# A nanobody against a MazG domain protein

The target was a MazG nucleotide pyrophosphohydrolase domain-containing protein from Isobaculum melis. The site was a helical surface where a hydrophobic patch adjoined a run of acidic side chains.

Target sequence: MEKNGARIIELSRKVIDDSYTVVDYLEEGEDREAQEYLVLAKEGMDQLWYEIGVAEGTADSGRDVSELMYLMQYVYMASTGLTMAKGKIKC

Starting nanobody: QVQLVESGGGLVQPRGSLRLSCAASGFLSGYAPVSWYRQAPGKEREMVSTIRGKRRRTNYSDSVKGRFTISRDNAKNTVYLHMNSLKPEDTAVYYCNADLFSGNPWGQGTQVTVSS

This is the structural model for those sequences.
Amino acid sequence: MEKNGARIIELSRKVIDDSYTVVDYLEEGEDREAQEYLVLAKEGMDQLWYEIGVAEGTADSGRDVSELMYLMQYVYMASTGLTMAKGKIKC
Amino acid sequence: QVQLVESGGGLVQPRGSLRLSCAASGFLSGYAPVSWYRQAPGKEREMVSTIRGKRRRTNYSDSVKGRFTISRDNAKNTVYLHMNSLKPEDTAVYYCNADLFSGNPWGQGTQVTVSS
Repeated sequence: MEKNGARIIELSRKVIDDSYTVVDYLEEGEDREAQEYLVLAKEGMDQLWYEIGVAEGTADSGRDVSELMYLMQYVYMASTGLTMAKGKIKC
Repeated sequence: QVQLVESGGGLVQPRGSLRLSCAASGFLSGYAPVSWYRQAPGKEREMVSTIRGKRRRTNYSDSVKGRFTISRDNAKNTVYLHMNSLKPEDTAVYYCNADLFSGNPWGQGTQVTVSS
């Protein structure tokens, strides 16, 4: 298995962007579009957790573990964005 | 953590033009709302303009509509305020601010002075 760190960062950016798009649509009263992007953000987050599992399963050095810890910063940003976007819809 | 740094202020004559820059250090989503505010001495800080979202929706205060334009360049991680037809009433410290999921960082401000 090849390294997937770039994919993890790309997925994280996409989840964050989709989460902002949810909020943008909500502020314009476009609730249907906001829900569509919430689905996309949730799907992206599921893929992100899968890729983290792959990275954990293929880590076999101290450098691999250090890279994983670095990548988790992006994953936490994505998780925060999704959580906040979900909170705005529930209002 | 995202830090914002404003630049481009200065002294300009009435009817002149300036371009202010708000450069972000760290990751800033190109869809995150970014606003310009200004504060003149003895006055409260007021909103000037906002750019937000995937569609780059913009909003302007009535006092600057038609004279100021906000834009962003995601490749440079920078938001601009293009200021035309400047008036003495535009004299202020201009600040940028981002509305992030993780907080609302402010820049340090850049002075714009419009005088004859």

All structures here were predicted, and the effect of each replacement was computed rather than measured. Numbering runs sequentially along each chain and follows no antibody scheme.

Initially, the nanobody's CDR1 and CDR3 loops gathered around target Y20, while its basic CDR2 faced target D24, E27, E28 and E30. Each variant altered the running best nanobody and was compared with it, and replacements were kept only where stated.

## 1. Y31→W/R52→Y

Binder Y31 lay against target D17 and Y20, and R52 formed salt bridges with target D24 and E27. Predicted affinity was much lower, and the variant could not be placed reliably. Losing the charge pairs or accommodating a larger ring could have been responsible.

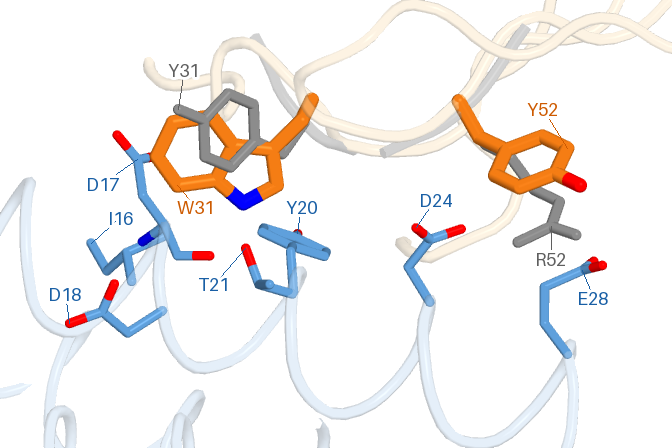
Y31→W/R52→Y laid onto the earlier pose, with old side chains gray, new ones orange and target residues, including D17, Y20 and D24, blue. These views use one predicted model apiece and draw its polar contacts as dashes; only those that persist from model to model count as bonds in the text.

## 2. F27→L/Y31→H/A32→G

In CDR1, F27 touched target R13, I16 and M77, while Y31 and A32 met target Y20. Predicted affinity fell sharply, leaving no dependable binding geometry. Every replacement shrank a side chain, so together they may have removed too much nonpolar surface.

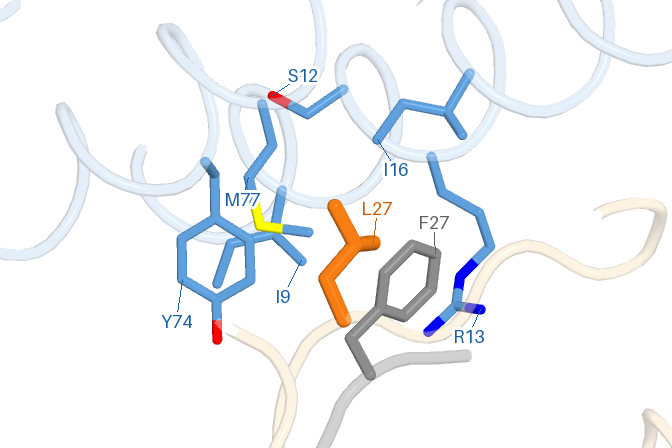
F27→L among target I9, R13, I16, Y74 and M77.

## 3. G53→K

Binder G53 only grazed target D24. With lysine, predicted affinity was far lower and the pose uncertain. Although a positive charge might seem suited to this acidic surface, the loop probably needed glycine's small size or backbone freedom.

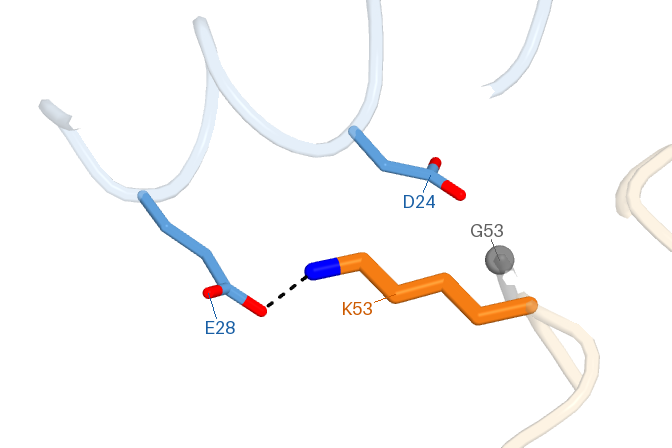
G53→K beside target D24 and E28.

## 4. G30→S

G30, in CDR1, had no consistent partner on the target. Predicted affinity was essentially unchanged, and the starting design remained the running best. Serine found no steady partner either, suggesting that its side chain lay outside the interface.

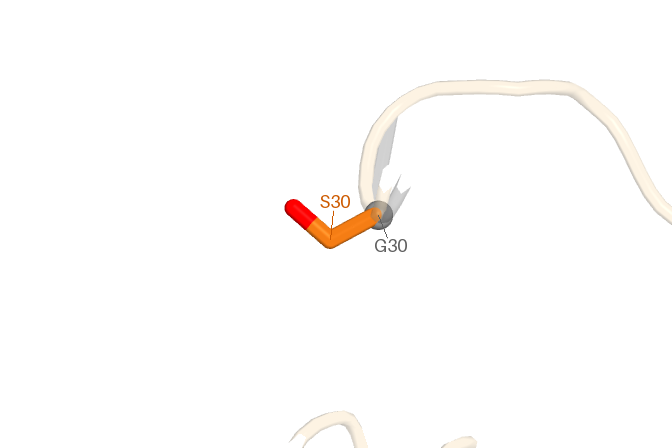
G30→S, with no target residue near enough to draw.

## 5. F27→Y/A32→G/F101→S

Binder F27 rested against target R13, I16 and M77, and A32 against target Y20. In CDR3, F101 spanned target S19, Y20, V23, G81 and M84. Predicted affinity dropped steeply, with no trustworthy pose. Removing the F101 ring was a plausible cause, though it was not tested alone.

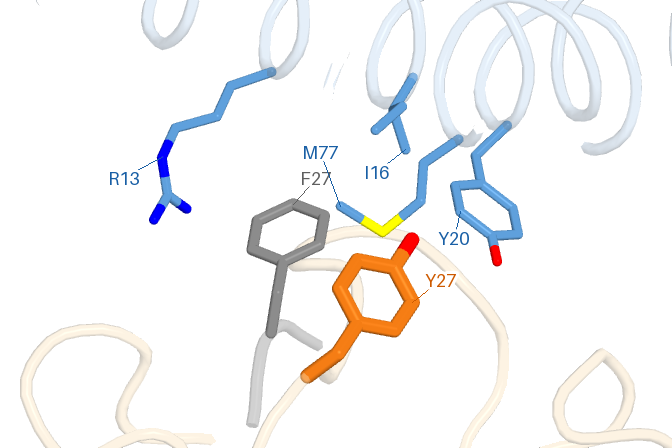
F27→Y laid onto the earlier pose, near target R13, I16, Y20 and M77.

## 6. P33→I/G53→N

Binder P33 touched target Y20, and G53 skimmed target D24. The pair gave much lower predicted affinity and an unresolved placement. Proline restricts a backbone and glycine frees it, so either replacement could have reshaped a loop.

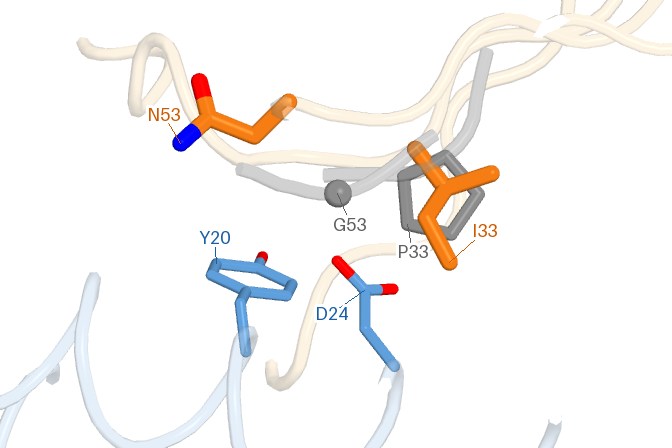
P33→I/G53→N with target Y20 and D24.

## 7. Y31→V/R55→F

Binder Y31 contacted target D17 and Y20, while R55 paired with target D24 and E30 and leaned on Y25. Predicted affinity was higher, making this the running best.

V31 kept the tyrosine's partners, F55 lay across target D24, Y25 and E28, and binder R57 gained contact with target E27. Exposed salt bridges often contribute little because water competes for the charges, so a ring beside Y25 may have served better. The smaller valine could equally have helped.

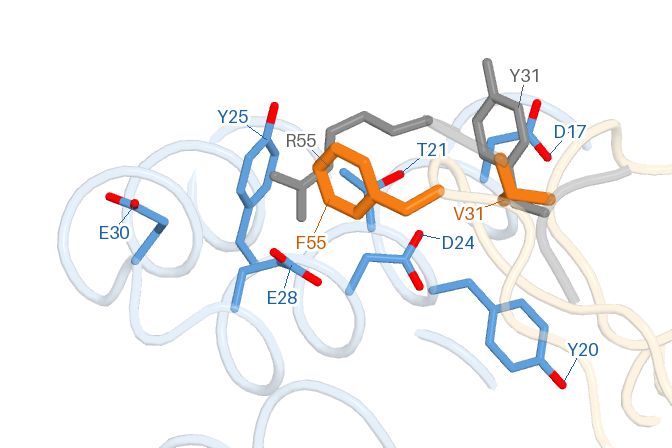
Y31→V/R55→F with target D17, Y20, D24, Y25 and E28.

## 8. F27→L/P33→I/S102→P

Binder F27 now nestled among target I9, S12, R13, I16, Y74 and M77, with P33 on target Y20 and S102 on target M77. Predicted affinity was far lower, and no reliable complex emerged. Leucine may have underfilled the patch, or the proline changes may have distorted the loops.

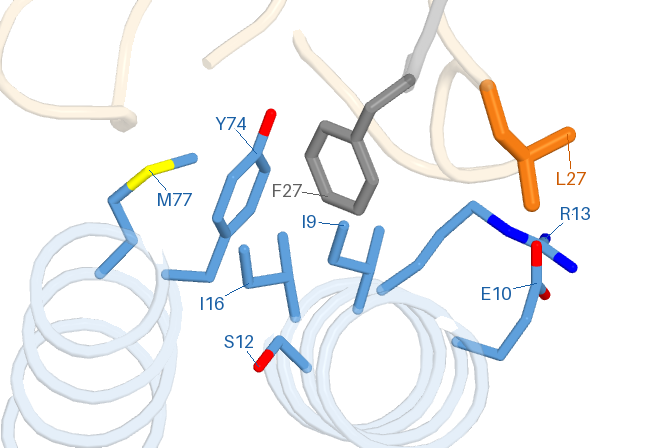
F27→L laid onto the earlier pose, among target I9, R13, I16, Y74 and M77.

## 9. R52→K

Binder R52 formed a salt bridge with target E27. Lysine lowered predicted affinity. The bridge survived, but binder P33 lost target Y20, G30 and K54 lost backbone hydrogen bonds, and S29 and R57 gained contacts. Charge alone was apparently insufficient, and arginine's reach or flat guanidinium group may have helped seat the loops.

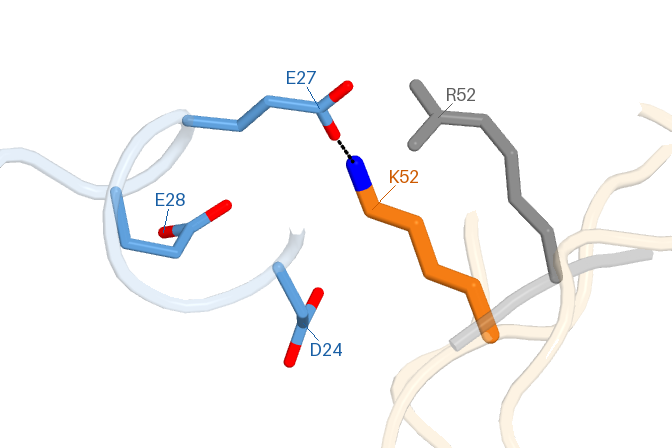
R52→K facing target D24, E27 and E28.

## 10. F27→Y/R52→Y/K54→E

Binder F27 occupied the hydrophobic patch, R52 paired with target E27, and K54 hydrogen-bonded to target D24 and Y25. A large fall in predicted affinity followed, without a credible pose. Removing positive charges and adding a negative one opposite an acidic surface probably contributed.

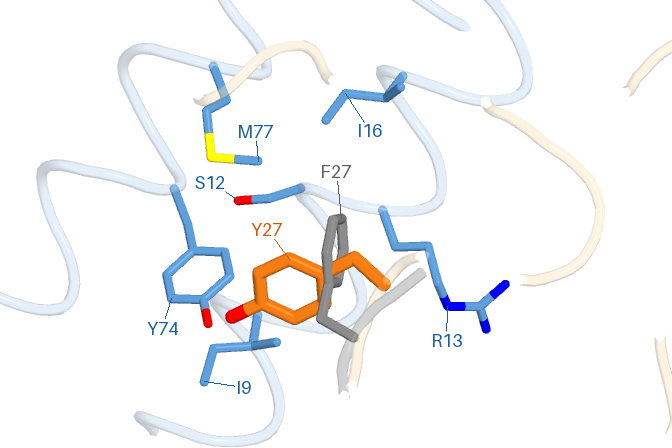
F27→Y laid onto the earlier pose, with target I9, R13, I16, Y74 and M77.

## 11. L28→F

L28, in CDR1, made only glancing contact with target R13. Predicted affinity rose, and F28 joined the running best. Its backbone hydrogen-bonded to R13, while binder G30 lost its bond to target D17. The ring had no evident partner, so the contacts did not readily explain the gain.

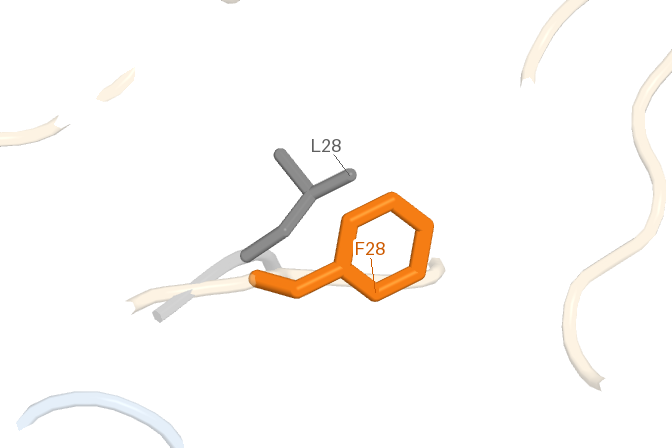
L28→F, with no target residue close enough to show.

## 12. V31→N/F101→Y

Binder V31 touched target D17 and Y20, and F101 sat among target I16, Y20, M77, T80, G81 and M84. Predicted affinity came out much lower.

N31 hydrogen-bonded to target D17 and T21 but left Y20, while Y101 hydrogen-bonded to target Y20 but lost I16 and M77. Polar groups must shed water to enter an interface, and the new bonds probably did not repay that cost and the lost packing.

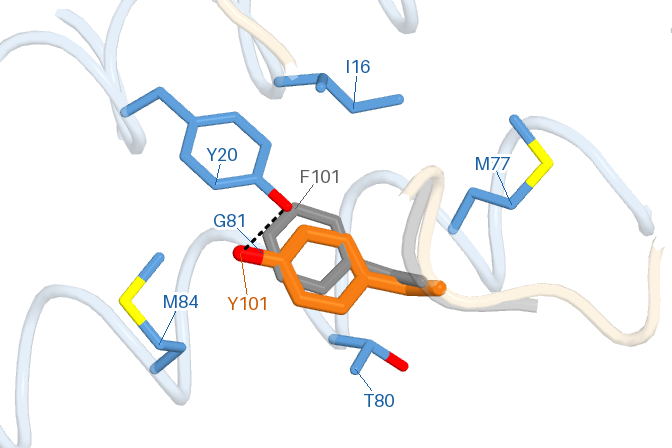
F101→Y among target I16, Y20, M77, T80, G81 and M84.

## 13. G30→S/K54→N/S102→N

Binder G30 brushed target D17, the K54 backbone bonded to target D24, and S102 touched target M77. This variant had higher predicted affinity and became the running best.

N54 kept the backbone bond and added side-chain hydrogen bonds to target T21 and D24, while S30 and N102 retained their predecessors' contacts. The backbone of binder Q1 reached target Y70, and F101 lost target I16. N54 seemed the likeliest contributor, but no variant isolated it.

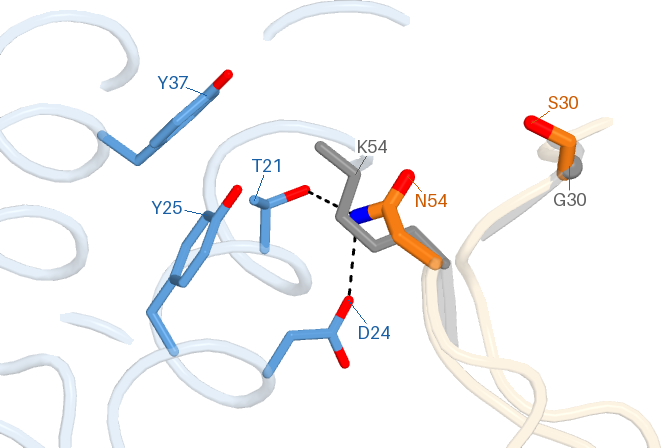
K54→N/G30→S with target T21, D24, Y25 and Y37.

## 14. V31→N/N54→H/L100→M

Binder V31 met target D17 and Y20, N54 bonded to target T21 and D24, and L100 lay at the edge of target I16 and M77. Predicted affinity was lower. N31 again traded Y20 for hydrogen bonds, H54 kept only the backbone bond, and M100 settled against M77. The losses at 31 or 54 could have accounted for the decline.

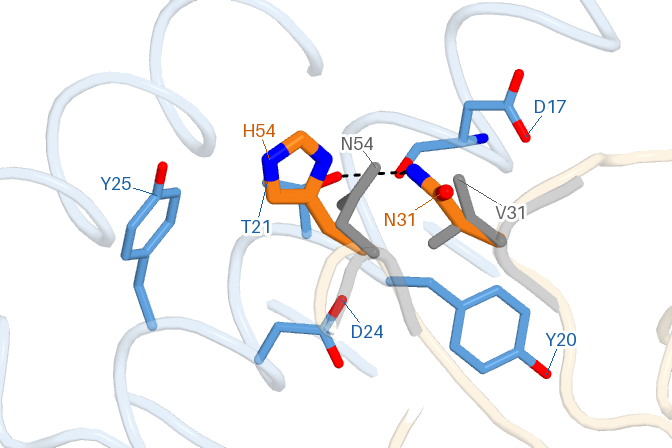
V31→N/N54→H near target D17, Y20, T21 and D24.

## 15. V31→N/F55→L

Binder V31 lay on target D17 and Y20, and F55 covered target D24, Y25 and E28. Predicted affinity fell a long way. N31 behaved as before, L55 reached only E28, and binder N54 lost its side-chain bond to D24. Reduced packing against both target tyrosines was a likely explanation.

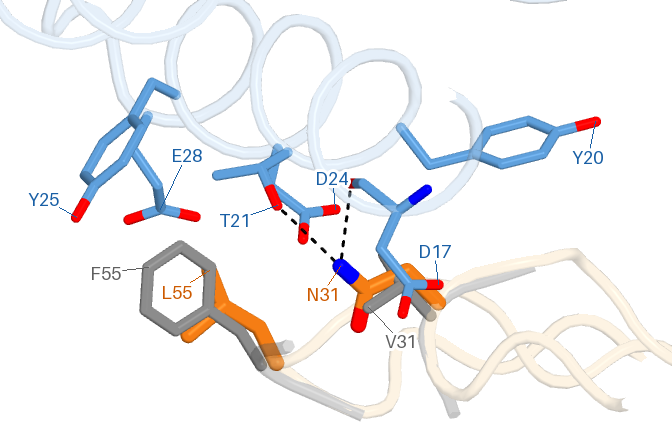
V31→N/F55→L with target D17, Y20, D24, Y25 and E28.

## 16. F28→W/P33→M/N54→L

Binder F28 now only skirted target R13, P33 touched target Y20, and N54 bonded to target T21 and D24. The result was far lower predicted affinity and an ill-defined complex. Leucine could not supply asparagine's side-chain hydrogen bonds, although the bulkier CDR1 residues may also have mattered.

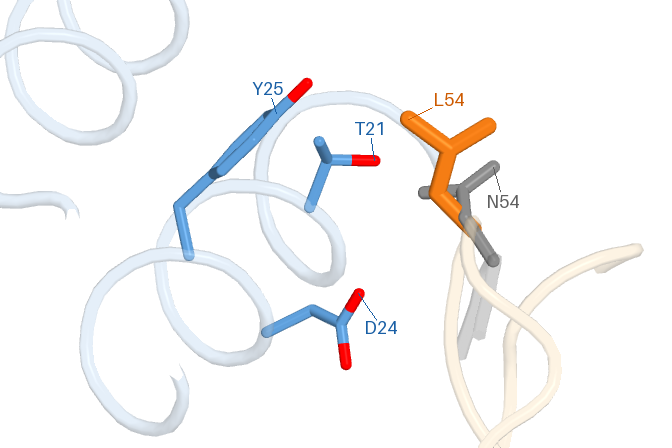
N54→L beside target T21, D24 and Y25.

## 17. L100→F

L100, in CDR3, made marginal contact with target I16 and M77. Phenylalanine gave much lower predicted affinity. Its ring pressed against target I16 and Y20, and binder Q1 lost its bond to target Y70. The extra bulk may have shifted the nanobody on a surface already occupied by its F27 and F101.

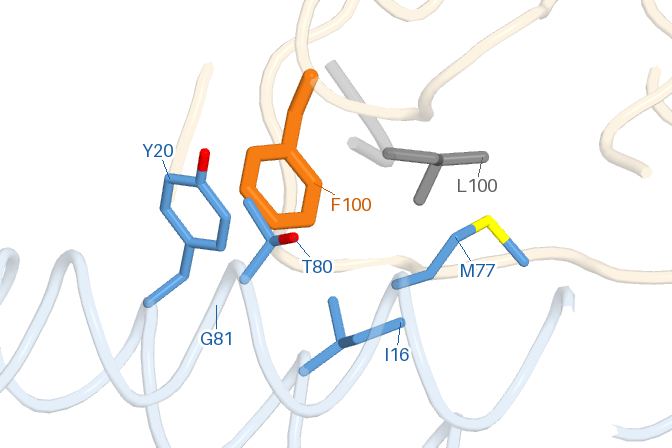
L100→F near target I16, Y20 and M77.

## 18. F55→V/L100→I/N102→D

Binder F55 covered target D24, Y25 and E28, L100 grazed target I16 and M77, and N102 touched that same methionine. Predicted affinity dropped heavily, and the placement became unreliable. Losing the ring may have sufficed, though branching at 100 or the charge at 102 could have added to it.

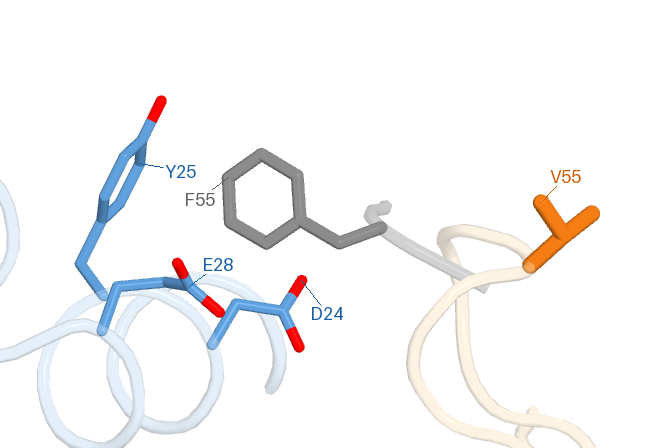
F55→V laid onto the earlier pose, with target D24, Y25 and E28.

## 19. F55→I

Only binder F55, lying against target D24, Y25 and E28, was replaced. Predicted affinity was much lower, with no convincing pose. Isoleucine is also hydrophobic, so the position apparently depended on the ring's reach and flat shape, or tolerated branching near the backbone poorly.

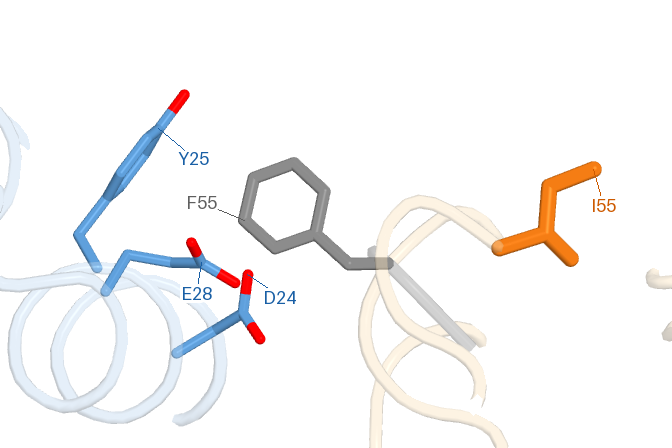
F55→I beside target D24, Y25 and E28.

## The final design and what the target favored

Variant 13 was the best overall, carrying L28→F/G30→S/Y31→V/K54→N/R55→F/S102→N. Its predicted affinity was far higher than the starting design's, and its interface was modelled with confidence.

Final nanobody: QVQLVESGGGLVQPRGSLRLSCAASGFFSSVAPVSWYRQAPGKEREMVSTIRGNFRRTNYSDSVKGRFTISRDNAKNTVYLHMNSLKPEDTAVYYCNADLFNGNPWGQGTQVTVSS

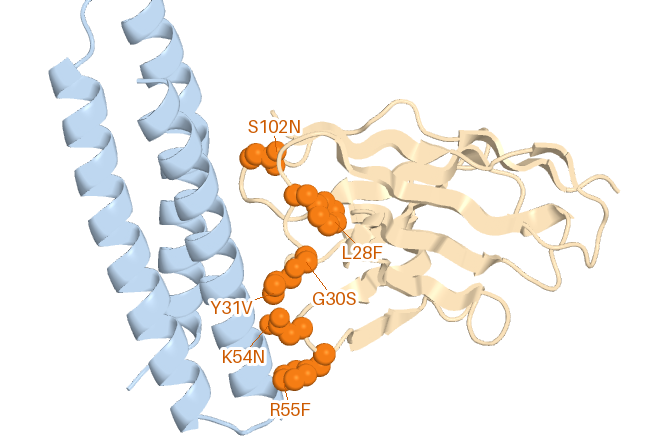
The final complex, with the target pale blue, the binder pale orange and side chains that differ from the start as orange spheres.

On the hydrophobic side, the predictions favored keeping binder F27 against target I9, I16, Y74 and M77, and binder F101 against target Y20, M77, T80, G81 and M84. The binder's compact, nonpolar V31, A32 and P33 completed the packing around Y20. These positions were only changed in combinations, so their individual weights remained uncertain.

On the acidic side, the predictions favored a mixed CDR2: arginine at 52 to pair with target E27, glycine at 53, asparagine at 54 to bond with target T21 and D24, a ring at 55 against target Y25, and the unchanged R57 pairing with target E27 and E28. Back in CDR1, phenylalanine at 28 helped for unclear reasons, and position 30 accepted glycine or serine.

The predictions argued against lysine at 52 or 53, aliphatic side chains at 55, a ring at 100, and combinations that traded packing at 31 or 101 for hydrogen bonds.